Minibinder substitutions against holo-[acyl-carrier-protein] synthase

The target is holo-[acyl-carrier-protein] synthase from Burkholderia ambifaria.

Target sequence: MAIYGIGTDVVQISRIAAVLERTGGRFAEKVLGPDELRVFHARRARSEARGIAFLATRFSAKEAFSKAIGLGMHWPMTWRALQTLNQRSGEPYVVASGELADWLAARGITARVTVSDERDYAVSFVVTETDAAPPPAPAPVSRTTS

Starting binder: MSRSEELILELFEEIEKLGKMGMSERMLKAAEKILSYLVKEYPEFAEEMKETMRRARRMAREQERRRRRRRRR

All structures and binding changes here are computed predictions, not measurements.

1. L7Q, L18I, L38V and R67W go into the starting binder, the first baseline. In helix 1, L7 touches target I3, G5 and I6, and L18 target F125; in helix 2, L38 touches target I3 and V127. Predicted binding worsens sharply. The binder sits differently, Q7 and I18 lose contact, and W67 meets target R119, suggesting that the leucines help anchor the original pose.

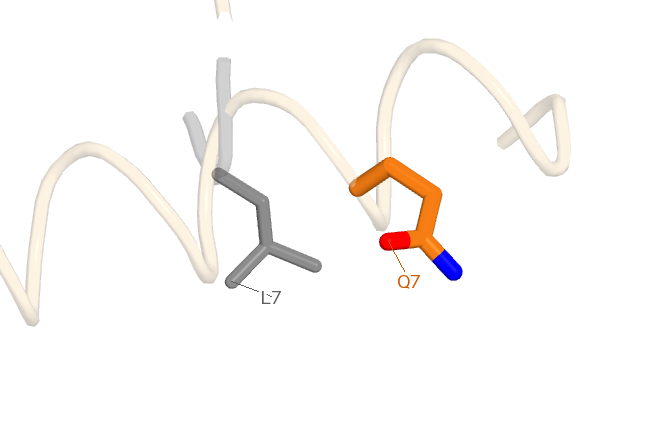
L7Q, with the old binder overlaid on the new pose; close-ups show old side chains gray, new ones orange and target residues, when near enough, blue. In every panel, a dashed line is a polar contact in that particular model; the text goes by what most predictions agree on, which may be fewer bonds.

2. M23W, S24Y and I34D. In the binder's loop, M23 touches target Y121 and S24 hydrogen-bonds to target E118; I34 in helix 2 covers target R112–T114, F125 and V127. By the model's reckoning, this variant binds far more weakly than the baseline. W23 gains contacts, but D34 keeps only target T114 and approaches target E91. Lost hydrophobic packing and charge repulsion probably contribute.

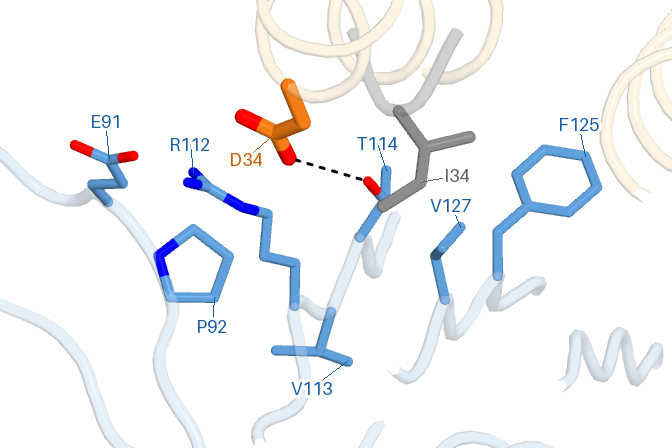
I34D with target E91, T114, F125 and V127.

3. M27E, E32D, Y37F and R61E. In helix 2, M27 lies against target D117, E118, Y121 and V123, and Y37 against target R112. Afterward, the binder is expected to bind much more loosely. E27 gains a backbone hydrogen bond to target S116 but packs against target V123 alone. A carboxylate may suit this acidic neighborhood poorly.

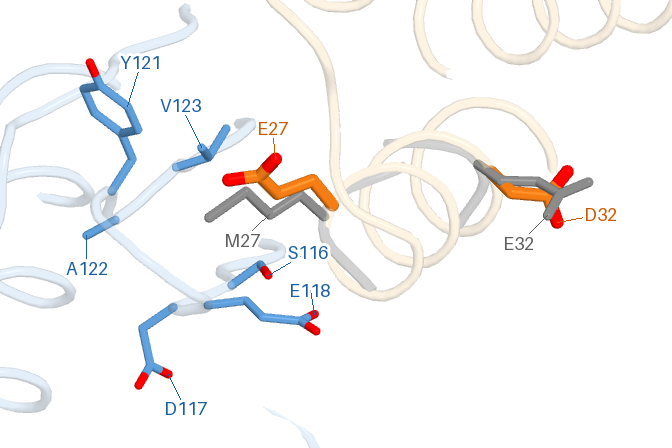
M27E and E32D with target S116–E118 and Y121–V123.

4. A30I, L38F, E41L and Y42L. A30 contacts target T114 and F125, L38 and Y42 share target I3, and E41 lies near target E129. The computed verdict is strongly detrimental. No reliable pose emerges, so contacts cannot explain the loss.

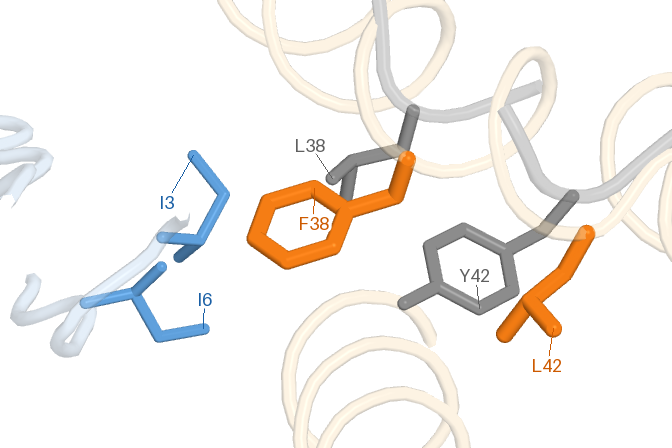
L38F and Y42L with target I3 and I6, the old binder overlaid on the new pose.

5. R26K, M27N and I34M, all in helix 2. R26 hydrogen-bonds to the target D117 backbone, M27 packs beside it, and I34 covers target F125 and V127. Predicted binding improves, making this the baseline. K26 keeps that bond and adds a backbone bond to target S116. N27 bonds to target S116 and the Y121 backbone, while M34 also reaches target V126. The added polar pairing may help, though no substitution is isolated.

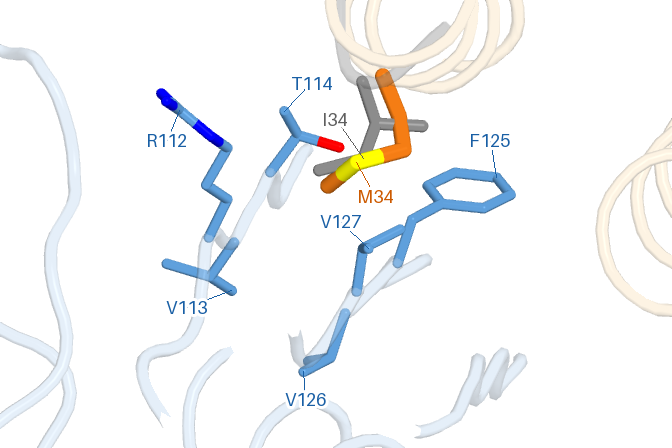
I34M with target R112–T114 and F125–V127.

6. E14N, K33R and E51R. E14 in helix 1 touches target T8, K33 in helix 2 forms a salt bridge with target E91, and E51 has no stable partner. The model rates the variant a weaker binder than the baseline. N14 hydrogen-bonds to target T8, but R33 loses the bridge and only grazes target T114 and V115, possibly an uncompensated loss.

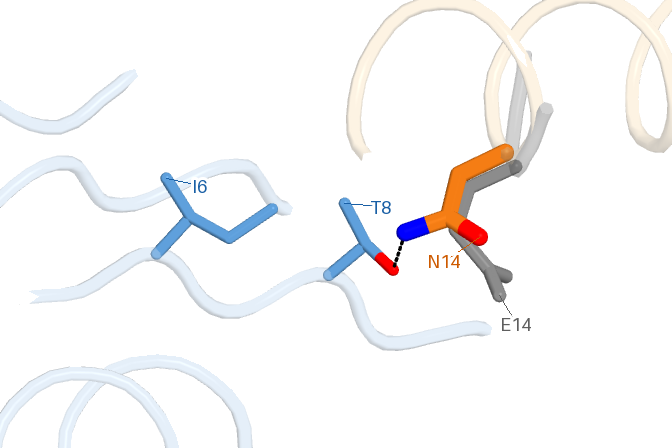
E14N with target I6 and T8.

7. E14N and K33R again replace the partners of target T8 and E91, now with E16I and E25D outside the interface. The binder is predicted to bind tighter and becomes the baseline. N14 again bonds to target T8, and R33 now bonds to the target V115 backbone, perhaps compensating for the bridge. Only noncontacting positions differ from trial 6, so their influence is presumably indirect.

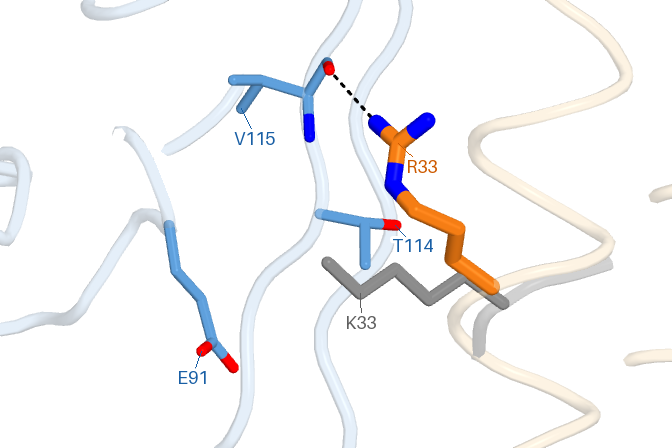
K33R with target E91, T114 and V115.

8. M21Y, N27H and L38E. M21 touches target Y121, N27 bonds to target S116, D117 and Y121, and L38 rests on target V127. The modelled effect is severely detrimental. Y21 loses contact, and H27 loses the bond to target S116. E38 pairs with target R112 but brings charge beside target V127 and E129, plausibly a poor exchange for leucine.

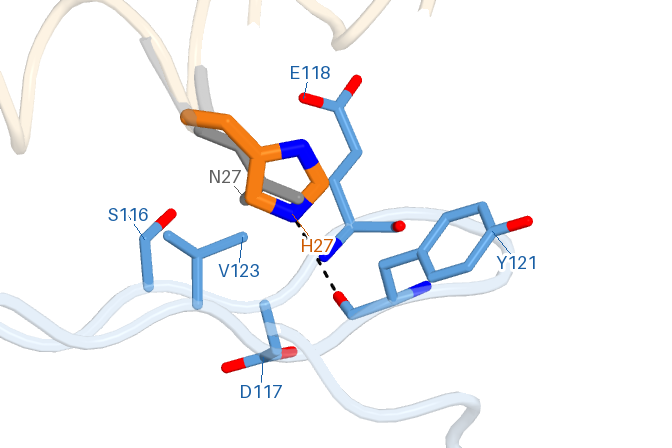
N27H with target S116–E118, Y121 and V123.

9. R3L, S24N and K26N. R3 grazes target P135, S24 bonds to target E118, and K26 bonds to target S116 and D117. Computed binding worsens greatly. N26 bonds to target E118 instead, N24 merely touches it, and L3 meets target T145. The new contacts apparently cannot replace the original hydrogen bonds.

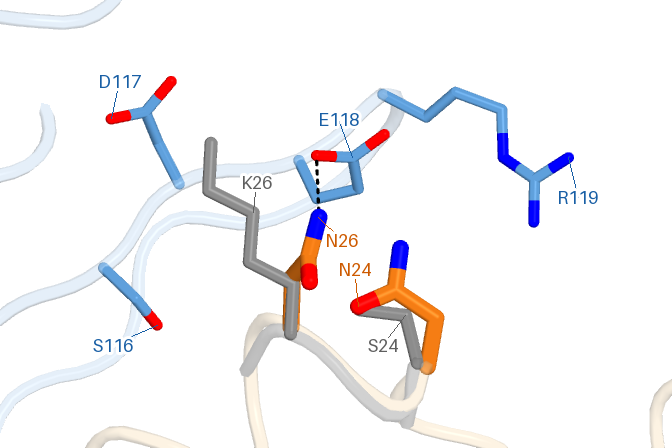
K26N and S24N with target S116–R119.

10. I15V, A31G and E64R. I15 in helix 1 skims target F125, A31 in helix 2 rests against it, and E64 has no lasting contact. By the model's reckoning, this is a stronger binder, and it becomes the baseline. V15 now packs against target F125 while G31 only brushes it; L18 gains target V123, and Y37 bonds to target R112. Smaller residues may let both helices settle around the phenyl ring.

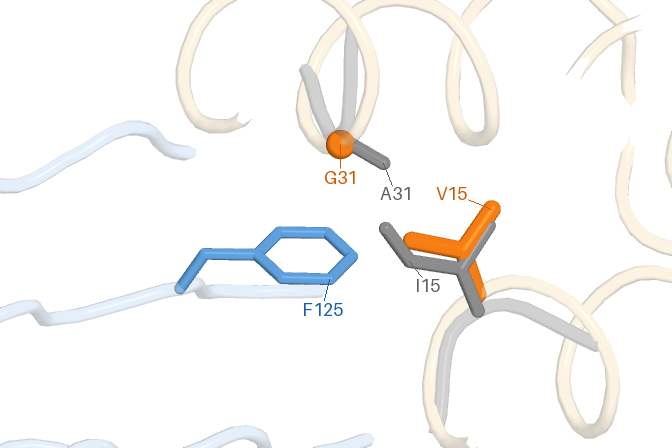
A31G and I15V with target F125.

11. K26R, N27L, R33K and M34I. K26 and N27 bond to target S116, R33 bonds to target V115, and M34 spans target R112–T114 and F125–V127. The binder is expected to bind about as before, so the baseline stays. R26 preserves the backbone bonds, L27 and K33 make only packing contacts, and I34 still covers target F125 and V127. Packing may offset the lost hydrogen bonds.

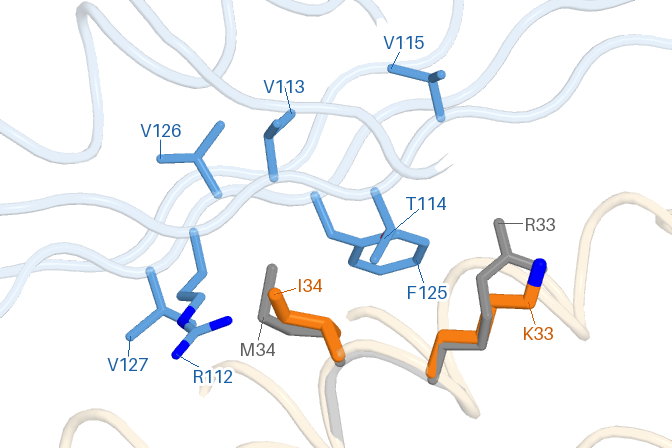
M34I and R33K with target R112–V115 and F125–V127.

12. R3L, N27M and R33Q. R3 has no stable partner, N27 bonds to target S116 and Y121, and R33 to target V115. The predicted verdict is detrimental. M27 packs more widely without those bonds, and Q33 only grazes target T114. Trial 11 tolerates losing the same bonds, so side-chain fit may also matter.

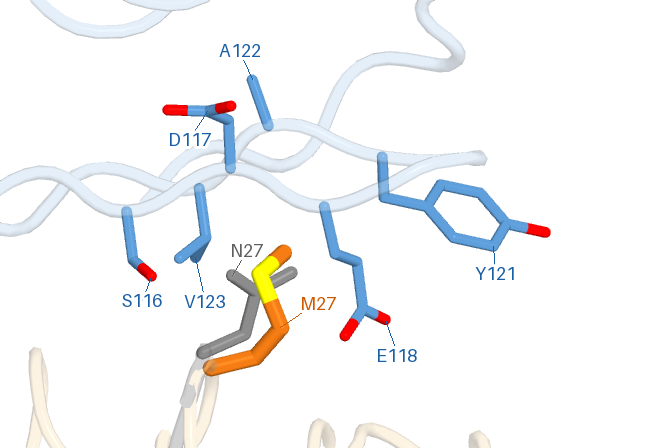
N27M with target S116–E118 and Y121–V123.

13. N14D, K26Q, G31V and L38W. N14 bonds to target T8 and K26 to target S116 and D117; G31 borders target F125, and L38 touches target V127. Modelled binding worsens sharply, and the binder cannot be placed reliably. Crowding by V31 or W38 is conceivable, but there are no contacts to confirm it.

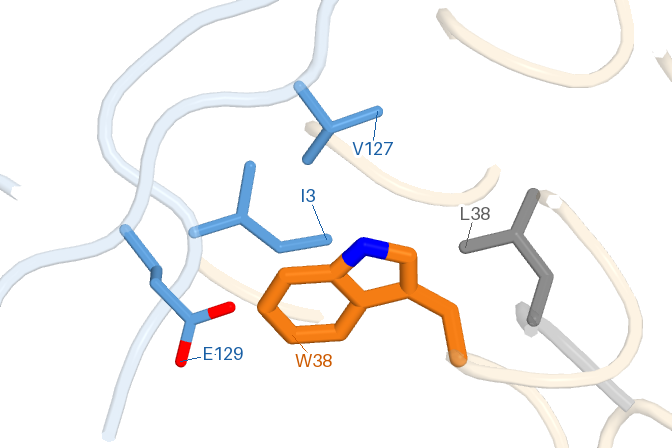
L38W with target I3, V127 and E129.

14. E13R, M34I, E41S and Y42F. E13 has no stable partner, M34 spans target R112–T114 and F125–V127, E41 neighbors target E129, and Y42 touches target I3. The model finds this about as good a binder as the baseline, which stays. I34 retains target F125 and V127, and F42 touches target M1 and I3, probably preserving the essential packing. Removing the like-charge pair brings no evident net gain.

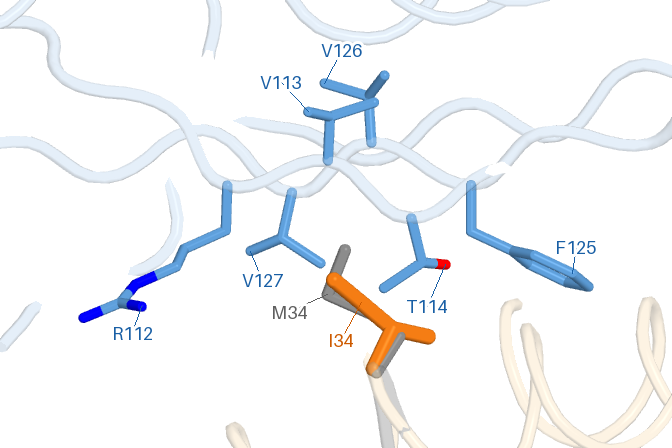
M34I with target R112–T114 and F125–V127.

15. S4I, L7W, N14L and A30Y. S4, N14 and A30 hydrogen-bond to target I3, T8 and T114, respectively, while L7 touches target I3 and I6. Afterward, the binder is predicted to bind far more loosely. The pose shifts, those bonds disappear, and I4 loses contact. Bulky W7 and Y30 may displace the helices from the target's strands.

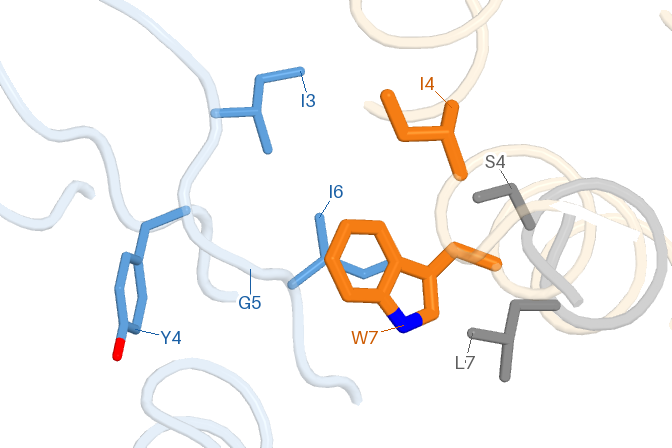
L7W and S4I with target I3–I6, the old binder overlaid on the new pose.

16. M23K, N27H and E41S. M23 touches target Y121, N27 bonds to target S116 and Y121, and E41 neighbors target E129. The computed verdict is detrimental. K23 keeps its partner, but H27 loses the bond to target S116, and K26 loses its bond to target D117. The larger ring may disturb this polar cluster, consistent with trial 8.

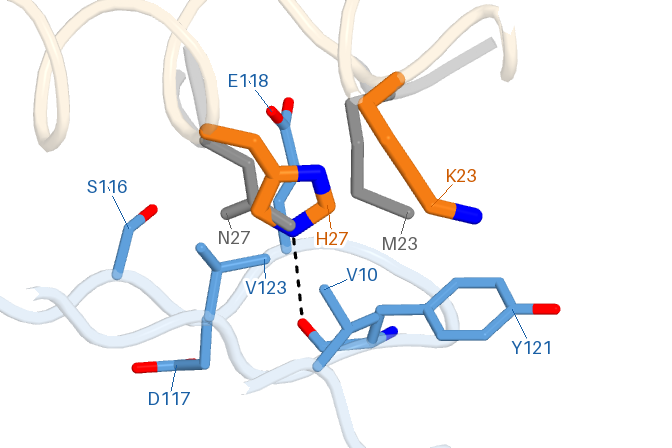
N27H and M23K with target S116–E118, Y121 and V123.

17. K26Y, N27S and Y37D. K26 and N27 bond around target S116, and Y37 bonds to target R112 and E129. Predicted binding worsens greatly. Y26 makes only glancing contact, S27 bonds to target S116 and E118, and D37 forms a salt bridge with target R112. These pairings seem insufficient to replace the backbone bonds and aromatic packing.

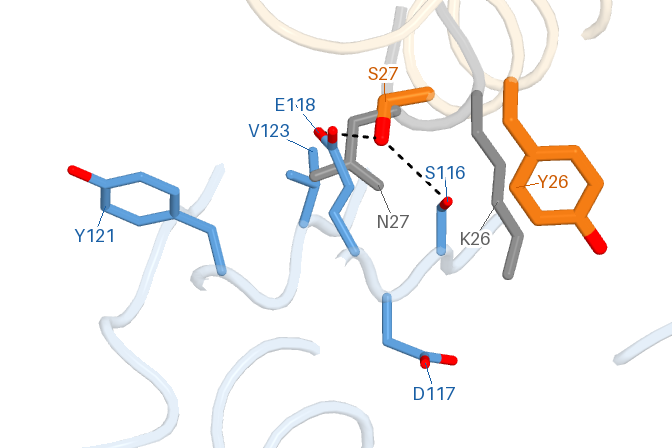
N27S and K26Y with target S116–E118, Y121 and V123.

18. M23I, N27K and Y37F. M23 and N27 contact target Y121, and Y37 bonds to target R112 and E129. By the model's reckoning, this binder is far weaker than the baseline. I23 scarcely makes contact, K27 bonds to the target D117 backbone while K26 loses its bonds, and F37 only packs against target R112. The disrupted network and missing hydroxyl may both contribute.

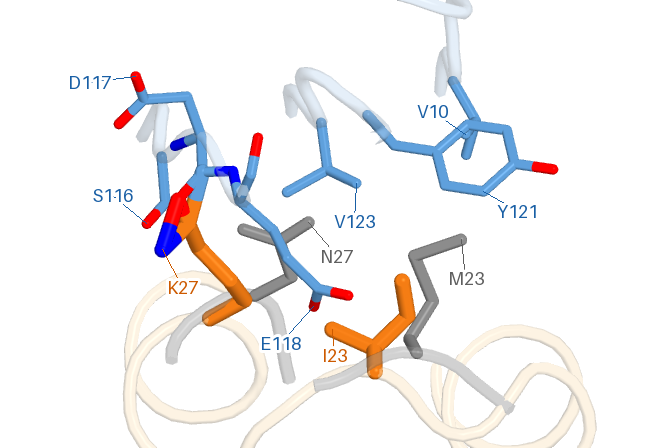
N27K and M23I with target S116–E118, Y121 and V123.

The best design comes from trial 10 and is predicted to bind far better than the start, with a confidently modelled interface. It carries E14N, I15V, E16I, E25D, R26K, M27N, A31G, K33R, I34M and E64R.

Final binder: MSRSEELILELFENVIKLGKMGMSDKNLKAGERMLSYLVKEYPEFAEEMKETMRRARRMAREQRRRRRRRRRR

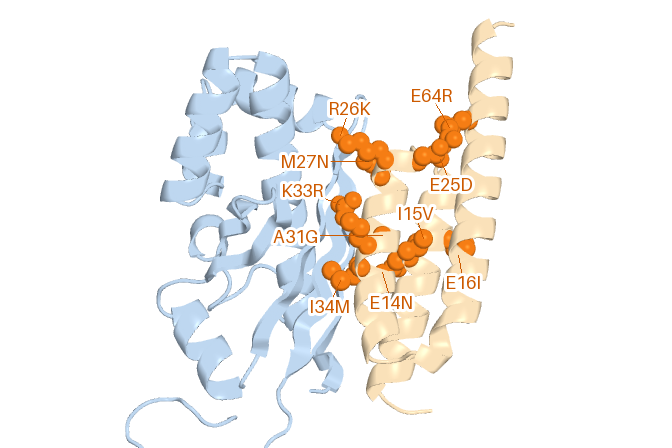
The final complex, with the target pale blue, the binder pale orange and changed side chains as orange spheres.

Because every trial combines substitutions, preferences at single positions are inferences. The predictions favor a hydrophobic face against the target's strands: binder L7 and I8 on target I3; binder L11, V15 and L18 around target F125; methionine or isoleucine at binder position 34; and binder L38 on target V127. Binder positions 30 and 31 do best small.

Around that face, they favor hydrogen bonds: binder S4 and N14 to target I3 and T8, lysine or arginine at binder position 26 to target S116 and D117, and binder Y37 to target R112 and E129. Binder N27 and R33 add bonds, though leucine and lysine there are tolerated in one combination.

The variants predicted to bind more weakly suggest what to avoid in the binder: acids at 27, 34, 37 or 38, histidine or lysine at 27, phenylalanine at 37, added bulk at 30 or 31, and replacing the leucines at 7 and 38.